# A minibinder for Immunity protein 42 from Bacillales

The target, Immunity protein 42 or possibly one domain of it: METGKLIIWEPLKENPFDRFKVQMNLVSLQYDGEDFVLIFTAFNSEEKFKFIYKQYDFSFYAIRHFRILKEWTRGDIEFLIGKLREERDSAGLQKFPYDPTFYKIENSSFKSWYKNIDLSLPTSEDSQLEHHLYIASDYFIDVLSENQPIICIDHTNR

The starting binder: MSVELEDDGDIVKVYYTDRDGDTHTLVVARSEVLNLADDEIFRFGREVLEEVADEDDLDEAAELFEEAARELRAAAAQ

Here is the predicted structure of the unmutated complex.
């Protein structure tokens, strides 16, 4: 059972994505051992949102690990989303104004599993490794990274 | 050619206008801009802008990024 805590992540200020209304379509996932790149687009949009985890000169890793799974296999995430909604309701918080497609997961089982097998990670290292979750229309993508992505928004000329 | 940085809460928006007058938009985490060592700002700018700048322009674009980033970091420190 997943025991991590979902944190709504807002990496885009003017975010066009909403999980059910303006779905985030995965156009491309690229990882050739250097940079790790996710490209998304919204339905009826020519804009591409390129999430780039860079391999810096002194690092062996752009990301530590990733996982991509079909949406219908991720009942663990659906349970956590339901739990987050209940917690917000109980706290008297207003509904979040859209259905997020970006989350971070604190203390996730995926992160814990990876930390237990990767002997190169210091066991006492505090919180540099993060679990980023992308909810695309057909796929949930988990990324374990010590860095934030650079996001490139490709659109037509103004 | 220009680079402008907009400090926007948890993110920094990067606006790069190339020699043709086309504007490219990137977003980076604010913490990654603010936590850089002073001598790493130029290289970070190159990494960010290599996605949108022509190879021949990249060093100049990264210099403009560095100037804008130093101003943003100084303002945030006040």
């Amino acid at each position: 059972m997943e025991t991590g805590k979902l944190i709504i992540w807002e990496p885009l200020k003017e975010n066009p994505f909403d999980r059910f209304k303006v779905q985030m379509n995965l156009v491309s996932l690229q990882y050739d051992g250097e940079d790790f790149v996710l490209i998304f687009t919204a339905f009826n949009s020519e804009e591409k949102f390129k999430f780039i985890y860079k391999q810096y000169d002194f690092s062996f890793y752009a990301i530590r690990h990733f996982r991509i799974l079909k949406e219908w296999t991720r009942g663990d995430i659906e349970f956590l989303i339901g739990k987050l909604r209940e917690e917000r309701d109980s706290a008297g918080l207003q509904k979040f104004p859209y259905d997020p497609t970006f989350y971070k997961i604190e203390n996730s089982s995926f992160k814990s599993w990876y930390k237990n097998i990767d002997l190169s990670l210091p066991t006492s290292e505090d919180s540099q490794l993060e679990h980023h979750l992308y909810i695309a229309s057909d796929y949930f993508i988990d990324v374990l990274s010590e860095n934030q992505p650079i996001i490139c928004i490709d659109h037509t000329n103004r | 050619m220009s680079v402008e940085l907009e400090d926007d809460g948890d993110i920094v928006k990067v606006y790069y206008t190339d020699r043709d007058g086309d504007t490219h938009t990137l977003v980076v985490a604010r913490s990654e801009v603010l936590n850089l060592a002073d001598d790493e700002i130029f290289r970070f700018g190159r990494e960010v802008l290599e996605e949108v700048a022509d190879e021949d322009d990249l060093d100049e674009a990264a210099e403009l990024f560095e100037e804008a980033a130093r101003e943003l970091r100084a303002a945030a420190a006040q």

Every structure and every effect on binding described here comes from computation, not experiment.

The site on the target combines a strand running from I150 to I153, the adjoining Q148, a loop around K13, and a stretch from K50 to F58 that mixes charged and nonpolar side chains. The binder's strand 3 pairs with the target strand through backbone hydrogen bonds, while its helix 2 faces the K50–F58 stretch.

Each round makes changes to the reference, the best binder so far, beginning with the starting design.

## Strand 3 and nearby contacts

Suppose V28Y/A29S were present. Would the binder be predicted to bind more poorly? Yes, far more poorly. In the reference, these strand 3 residues rest against the target's I150 and Q148, but the variant cannot be placed on the target with any confidence. A bulky tyrosine may crowd the paired strands, although the serine could also contribute. The starting design remains the reference.

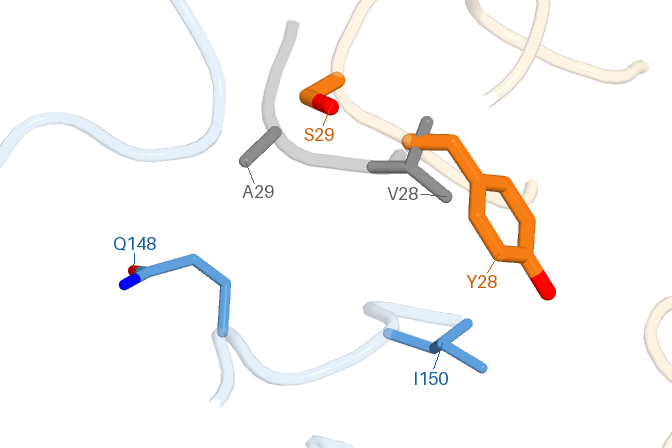
V28Y/A29S beside the target's Q148 and I150, with old side chains in gray, new ones in orange and target residues in blue. Only one of the repeated predictions is pictured each time, with dashes for its possible hydrogen bonds; some don't hold up in repeat predictions, and the text doesn't count them.

With I11Y/E50Y, is the binder expected to become less sticky toward the target? Yes, much less sticky. On strand 2, I11 lies against the target's K13, whereas tyrosine meets E10 and P11 and hydrogen-bonds to W9. On helix 2, replacing E50 trades a salt bridge with the target's K54 for a glancing touch. Either loss could matter, and neither change is kept.

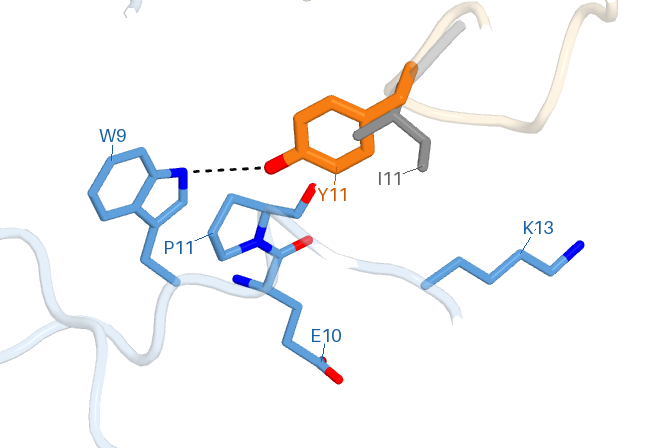
I11Y with the target's W9, E10, P11 and K13.

How does V27I/E32Q fare against the reference in the prediction? It fares better. Position 27 keeps its backbone hydrogen bond to the target's I151, and the larger isoleucine adds nonpolar contact with L12 and I151. On helix 1, E32 had touched the target's Q148 and bonded to its backbone, while glutamine only grazes Q148 and Y56. The added packing is a plausible cause, though the changes are not tested separately. Both enter the reference.

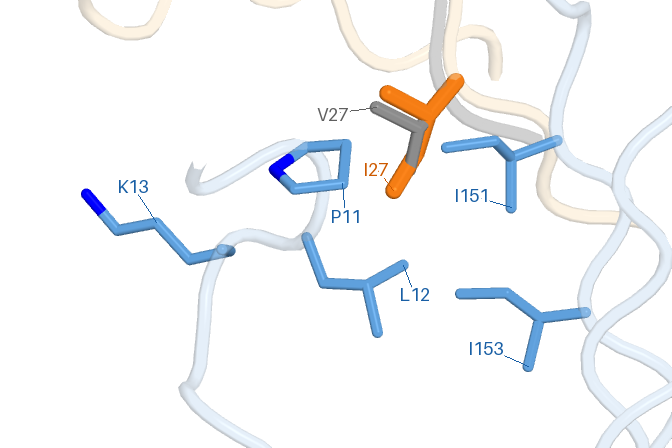
V27I among the target's P11, L12, K13, I151 and I153.

## Helix 2 and the Y56–F58 loop

If R43N were present, would predicted binding be poorer? No, about as good as before. R43, on helix 2, forms a salt bridge with the target's D57 in the starting design, but merely rests against it in the current reference. The shorter asparagine makes no lasting contact, which suggests that the arginine contributes little. The reference is unchanged.

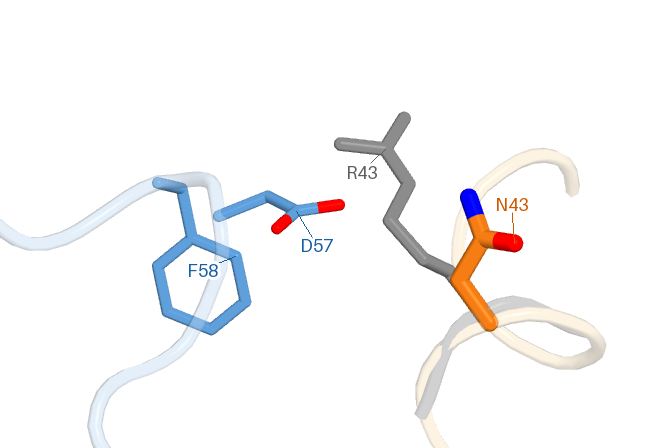
R43N near the target's D57 and F58.

Does F44I make the modelled binder less sticky? Yes, less sticky. The helix 2 phenylalanine lies against the target's Y56, which isoleucine hardly reaches. A new hydrogen bond from binder Q32 to Y56 does not make up the difference. The phenyl ring probably fits against this tyrosine better than a branched chain does, and F44 stays.

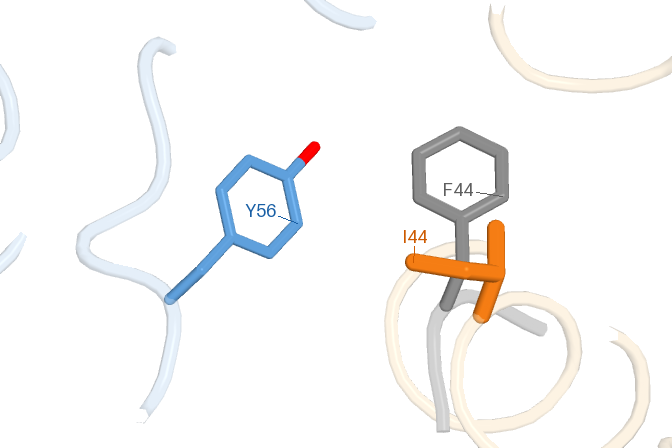
F44I beside the target's Y56.

How is D8E/R43E predicted to compare with the reference? It does better. In a binder loop, D8 had leaned on the target's K13, and E8 now makes a backbone hydrogen bond with it. Where R43 only touched the target's D57, E43 bonds to that residue's backbone and contacts both D57 and F58. Binder L36 and E40 also meet F58, although I27 loses its side-chain contact with the target's I151.

The closer fit seems to outweigh placing a negative charge near D57, but neither change can be credited alone. Both are carried forward.

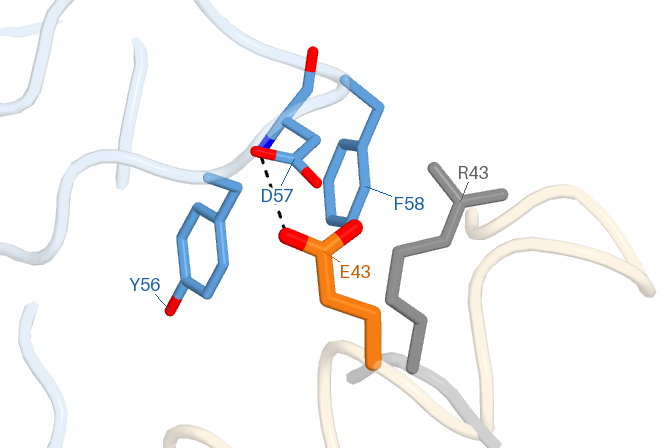
R43E with the target's Y56, D57 and F58.

## Around the paired strands

Suppose A29Y were introduced. Would the binder be expected to bind more poorly? Yes, far more poorly. Tyrosine still contacts the target's Q148, as alanine does, but the interface shifts elsewhere. Binder E8 loses its hydrogen bond with K13, and E43 loses its bond to D57 and its contact with F58. A new salt bridge from binder D10 to the target's K13 does not compensate. The large ring may push the binder out of position, so A29 is retained.

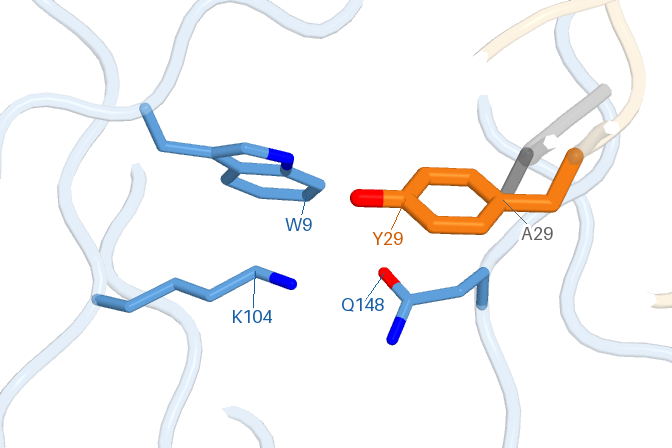
A29Y with the target's W9, K104 and Q148.

With I27A/E40Q, does the binder become less sticky in the model? Yes, less sticky. Alanine preserves the backbone bond to the target's I151 but no longer reaches L12, and binder E8 loses its bond with K13. On helix 2, Q40 touches the target's F58 just as E40 does. That makes the smaller side chain at 27 the likelier cause, without isolating it. Both changes are dropped.

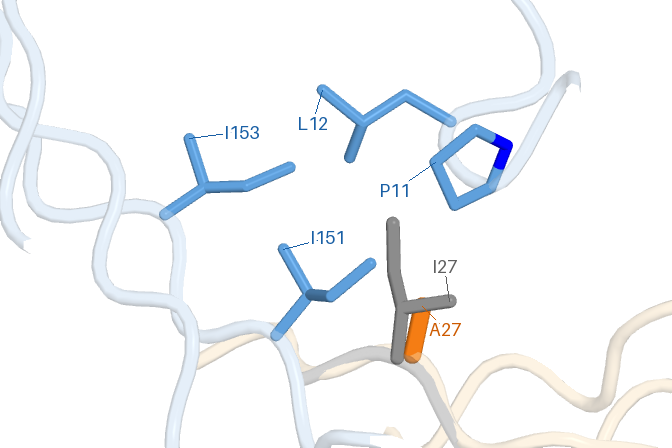
I27A among the target's P11, L12, I151 and I153.

How does I11Y/Q32I fare in the computed comparison? It fares far worse. Y11 again leaves the target's K13 for P11 and a hydrogen bond with W9. Position 32 exchanges faint contacts with the target's Y56, N147 and Q148 for a faint one with F58. The hydrogen bonds from binder E8 and E43 also disappear. Two large predicted losses now share I11Y, which casts suspicion on it, though each includes another change. The reference stands.

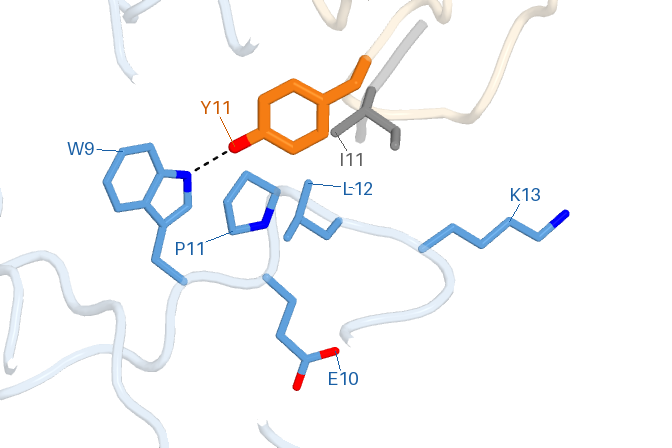
I11Y beside the target's loop from W9 to K13.

## Helix 2 beside K54

If the binder carried E47A, would it be a poorer predicted binder? No, a better one. E47 contacts the target's K54 and Y56 and forms a salt bridge with K54. Alanine keeps both contacts without the bridge, and binder E51 loses its own bridge to K54 as well.

The contacts alone do not explain the gain. With binder E50 still paired to K54, another acid may add little while costing energy to strip of water, and alanine also favors a helix. E47A joins the reference.

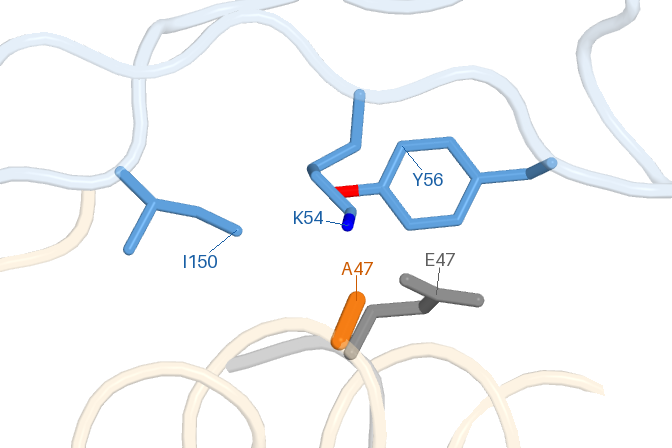
E47A with the target's K54, Y56 and I150.

## The start of strand 3

Is the T23H variant expected to be less sticky? No, equally sticky. T23 only brushes the target's N157, and histidine makes no consistent contact. This position appears too peripheral to matter much, and the change is not kept.

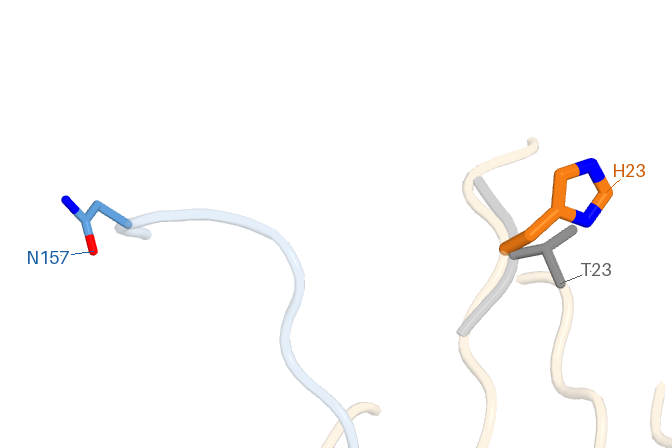
T23H near the target's N157.

How does D22Y compare with the reference in the model? It fares about equally. Neither aspartate nor tyrosine engages the target steadily, so the aromatic ring seems to have nothing to work with. Elsewhere, binder E50 comes near the target's like-charged D35, with no evident net cost. D22 stays.

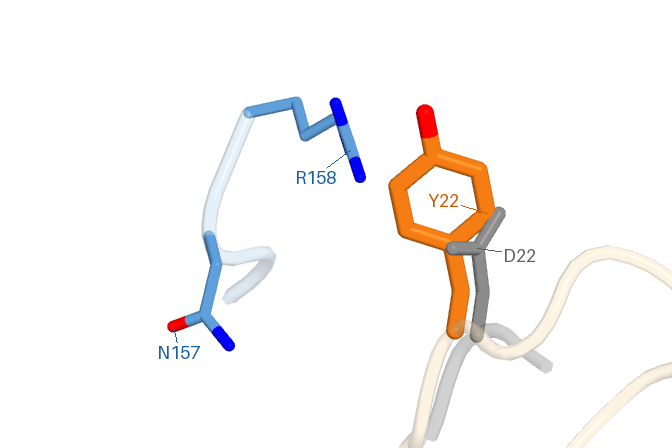
D22Y near the target's N157 and R158.

## The loops around F58 and K13

Suppose L36Y were present. Would predicted binding suffer? No, it is about as good as before. This binder loop residue rests on the target's F58 as either leucine or tyrosine. Binder Q32 and F44 gain contacts with the target's Q148 and I150, respectively, while E50 approaches D35. Leucine apparently supplies enough nonpolar surface already, and it is retained.

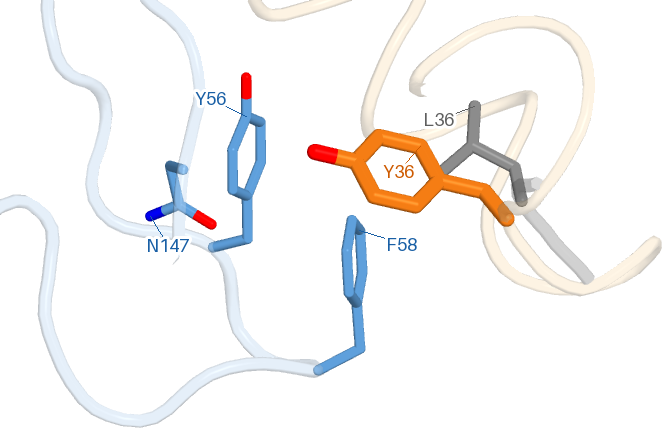
L36Y with the target's Y56, F58 and N147.

With I27L/E50Q, does the modelled binder lose stickiness? No, it is equally sticky. Leucine keeps the contact with the target's L12 and the backbone bond to I151, and adds side-chain contact with I151. Glutamine replaces the salt bridge to the target's K54 with a hydrogen bond. Unless their effects cancel, both are workable substitutes, but the reference stays as it is.

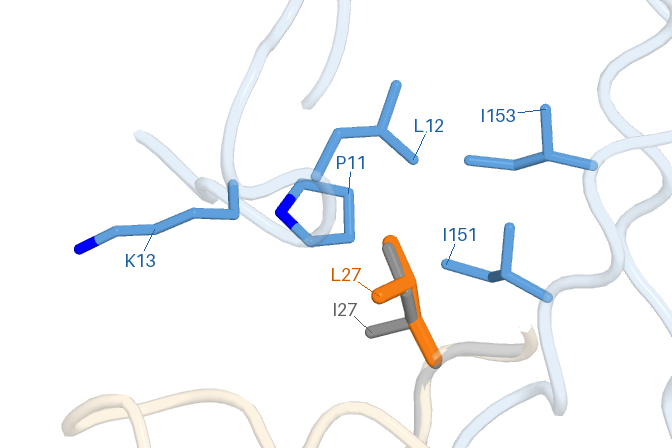
I27L among the target's P11, L12, K13, I151 and I153.

How is I11M/F44W predicted to fare? It fares worse. I11 contacts the target's P11 and K13, whereas methionine keeps only P11. Tryptophan preserves the phenylalanine's contact with the target's Y56, adds a hydrogen bond to it and reaches F58. However, neighboring binder E43 loses both its contact with Y56 and its bond to D57. The larger ring may displace that neighbor, or the lost K13 contact may be responsible. Neither change is adopted.

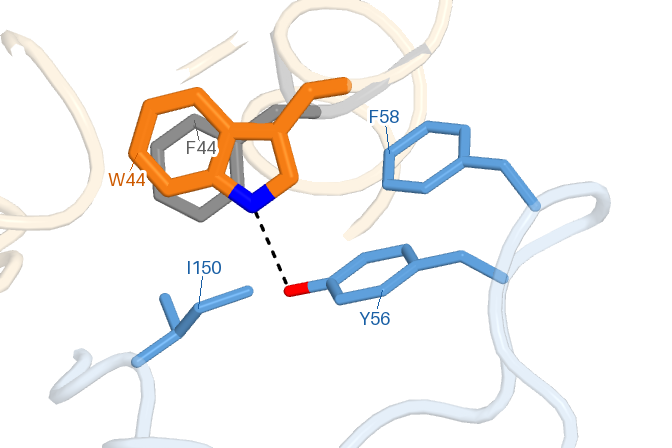
F44W with the target's Y56, F58 and I150.

If I11V/L36F were present, would the binder be expected to bind more poorly? No, about as well as before. Valine gives up the target's P11 but keeps K13, the reverse of methionine. Phenylalanine touches the target's F58, as leucine does, and adds Y56. The pattern at position 11 suggests that K13 is the more useful contact, though that position is never changed alone. The reference holds.

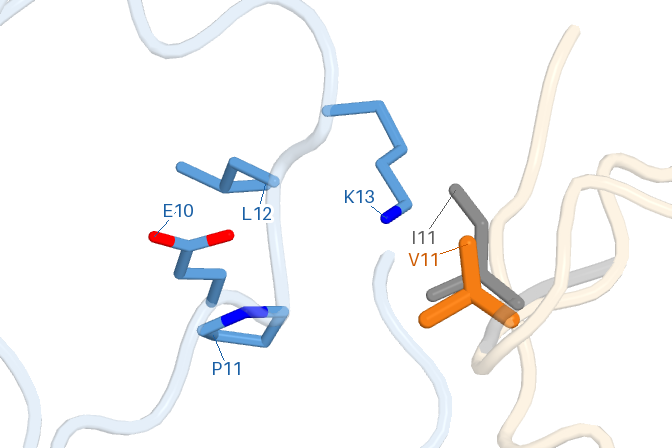
I11V beside the target's E10, P11, L12 and K13.

## The assembled interface

The best design carries D8E/V27I/E32Q/R43E/E47A. It is predicted to bind far better than the starting design, and its interface is modelled with confidence.

Its sequence: MSVELEDEGDIVKVYYTDRDGDTHTLIVARSQVLNLADDEIFEFGRAVLEEVADEDDLDEAAELFEEAARELRAAAAQ

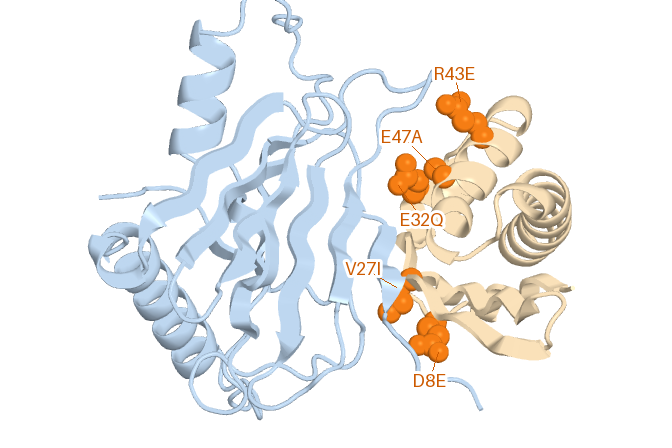
The final complex, with the target in pale blue, the binder in pale orange and side chains that differ from the start as orange spheres.

## What this target wants

The predictions favor a binder strand paired with the target's I151 and lined with nonpolar side chains: L26 against C152, isoleucine or leucine at 27 against L12, V28 against I150, and a small alanine at 29 against Q148. Beside the target's K13, they favor a compact branched residue at 11, isoleucine or valine, with E8 making a backbone hydrogen bond.

Along helix 2, the favored arrangement puts phenylalanine at 44 against the target's Y56, alanine at 47 against K54 and Y56, and V48 against I150. E43, which arrives together with E8, bonds to the backbone of the target's D57. Binder E50 and E51 pair with the target's K54 and K50, although glutamine appears tolerable at 50. The target's F58 accepts leucine or an aromatic ring at binder position 36, while changes at 22 and 23 offer no predicted gain.

The clearest things to avoid, each tested alone, are tyrosine at 29, isoleucine at 44 and a return to glutamate at 47. Paired changes also argue, less firmly, against tyrosine at 11, 28 or 50, methionine at 11, isoleucine at 32, tryptophan at 44 and alanine at 27. Overall, the predictions favor side chains that fit closely while preserving the backbone hydrogen bonds, and extra bulk or another salt bridge does not reliably help.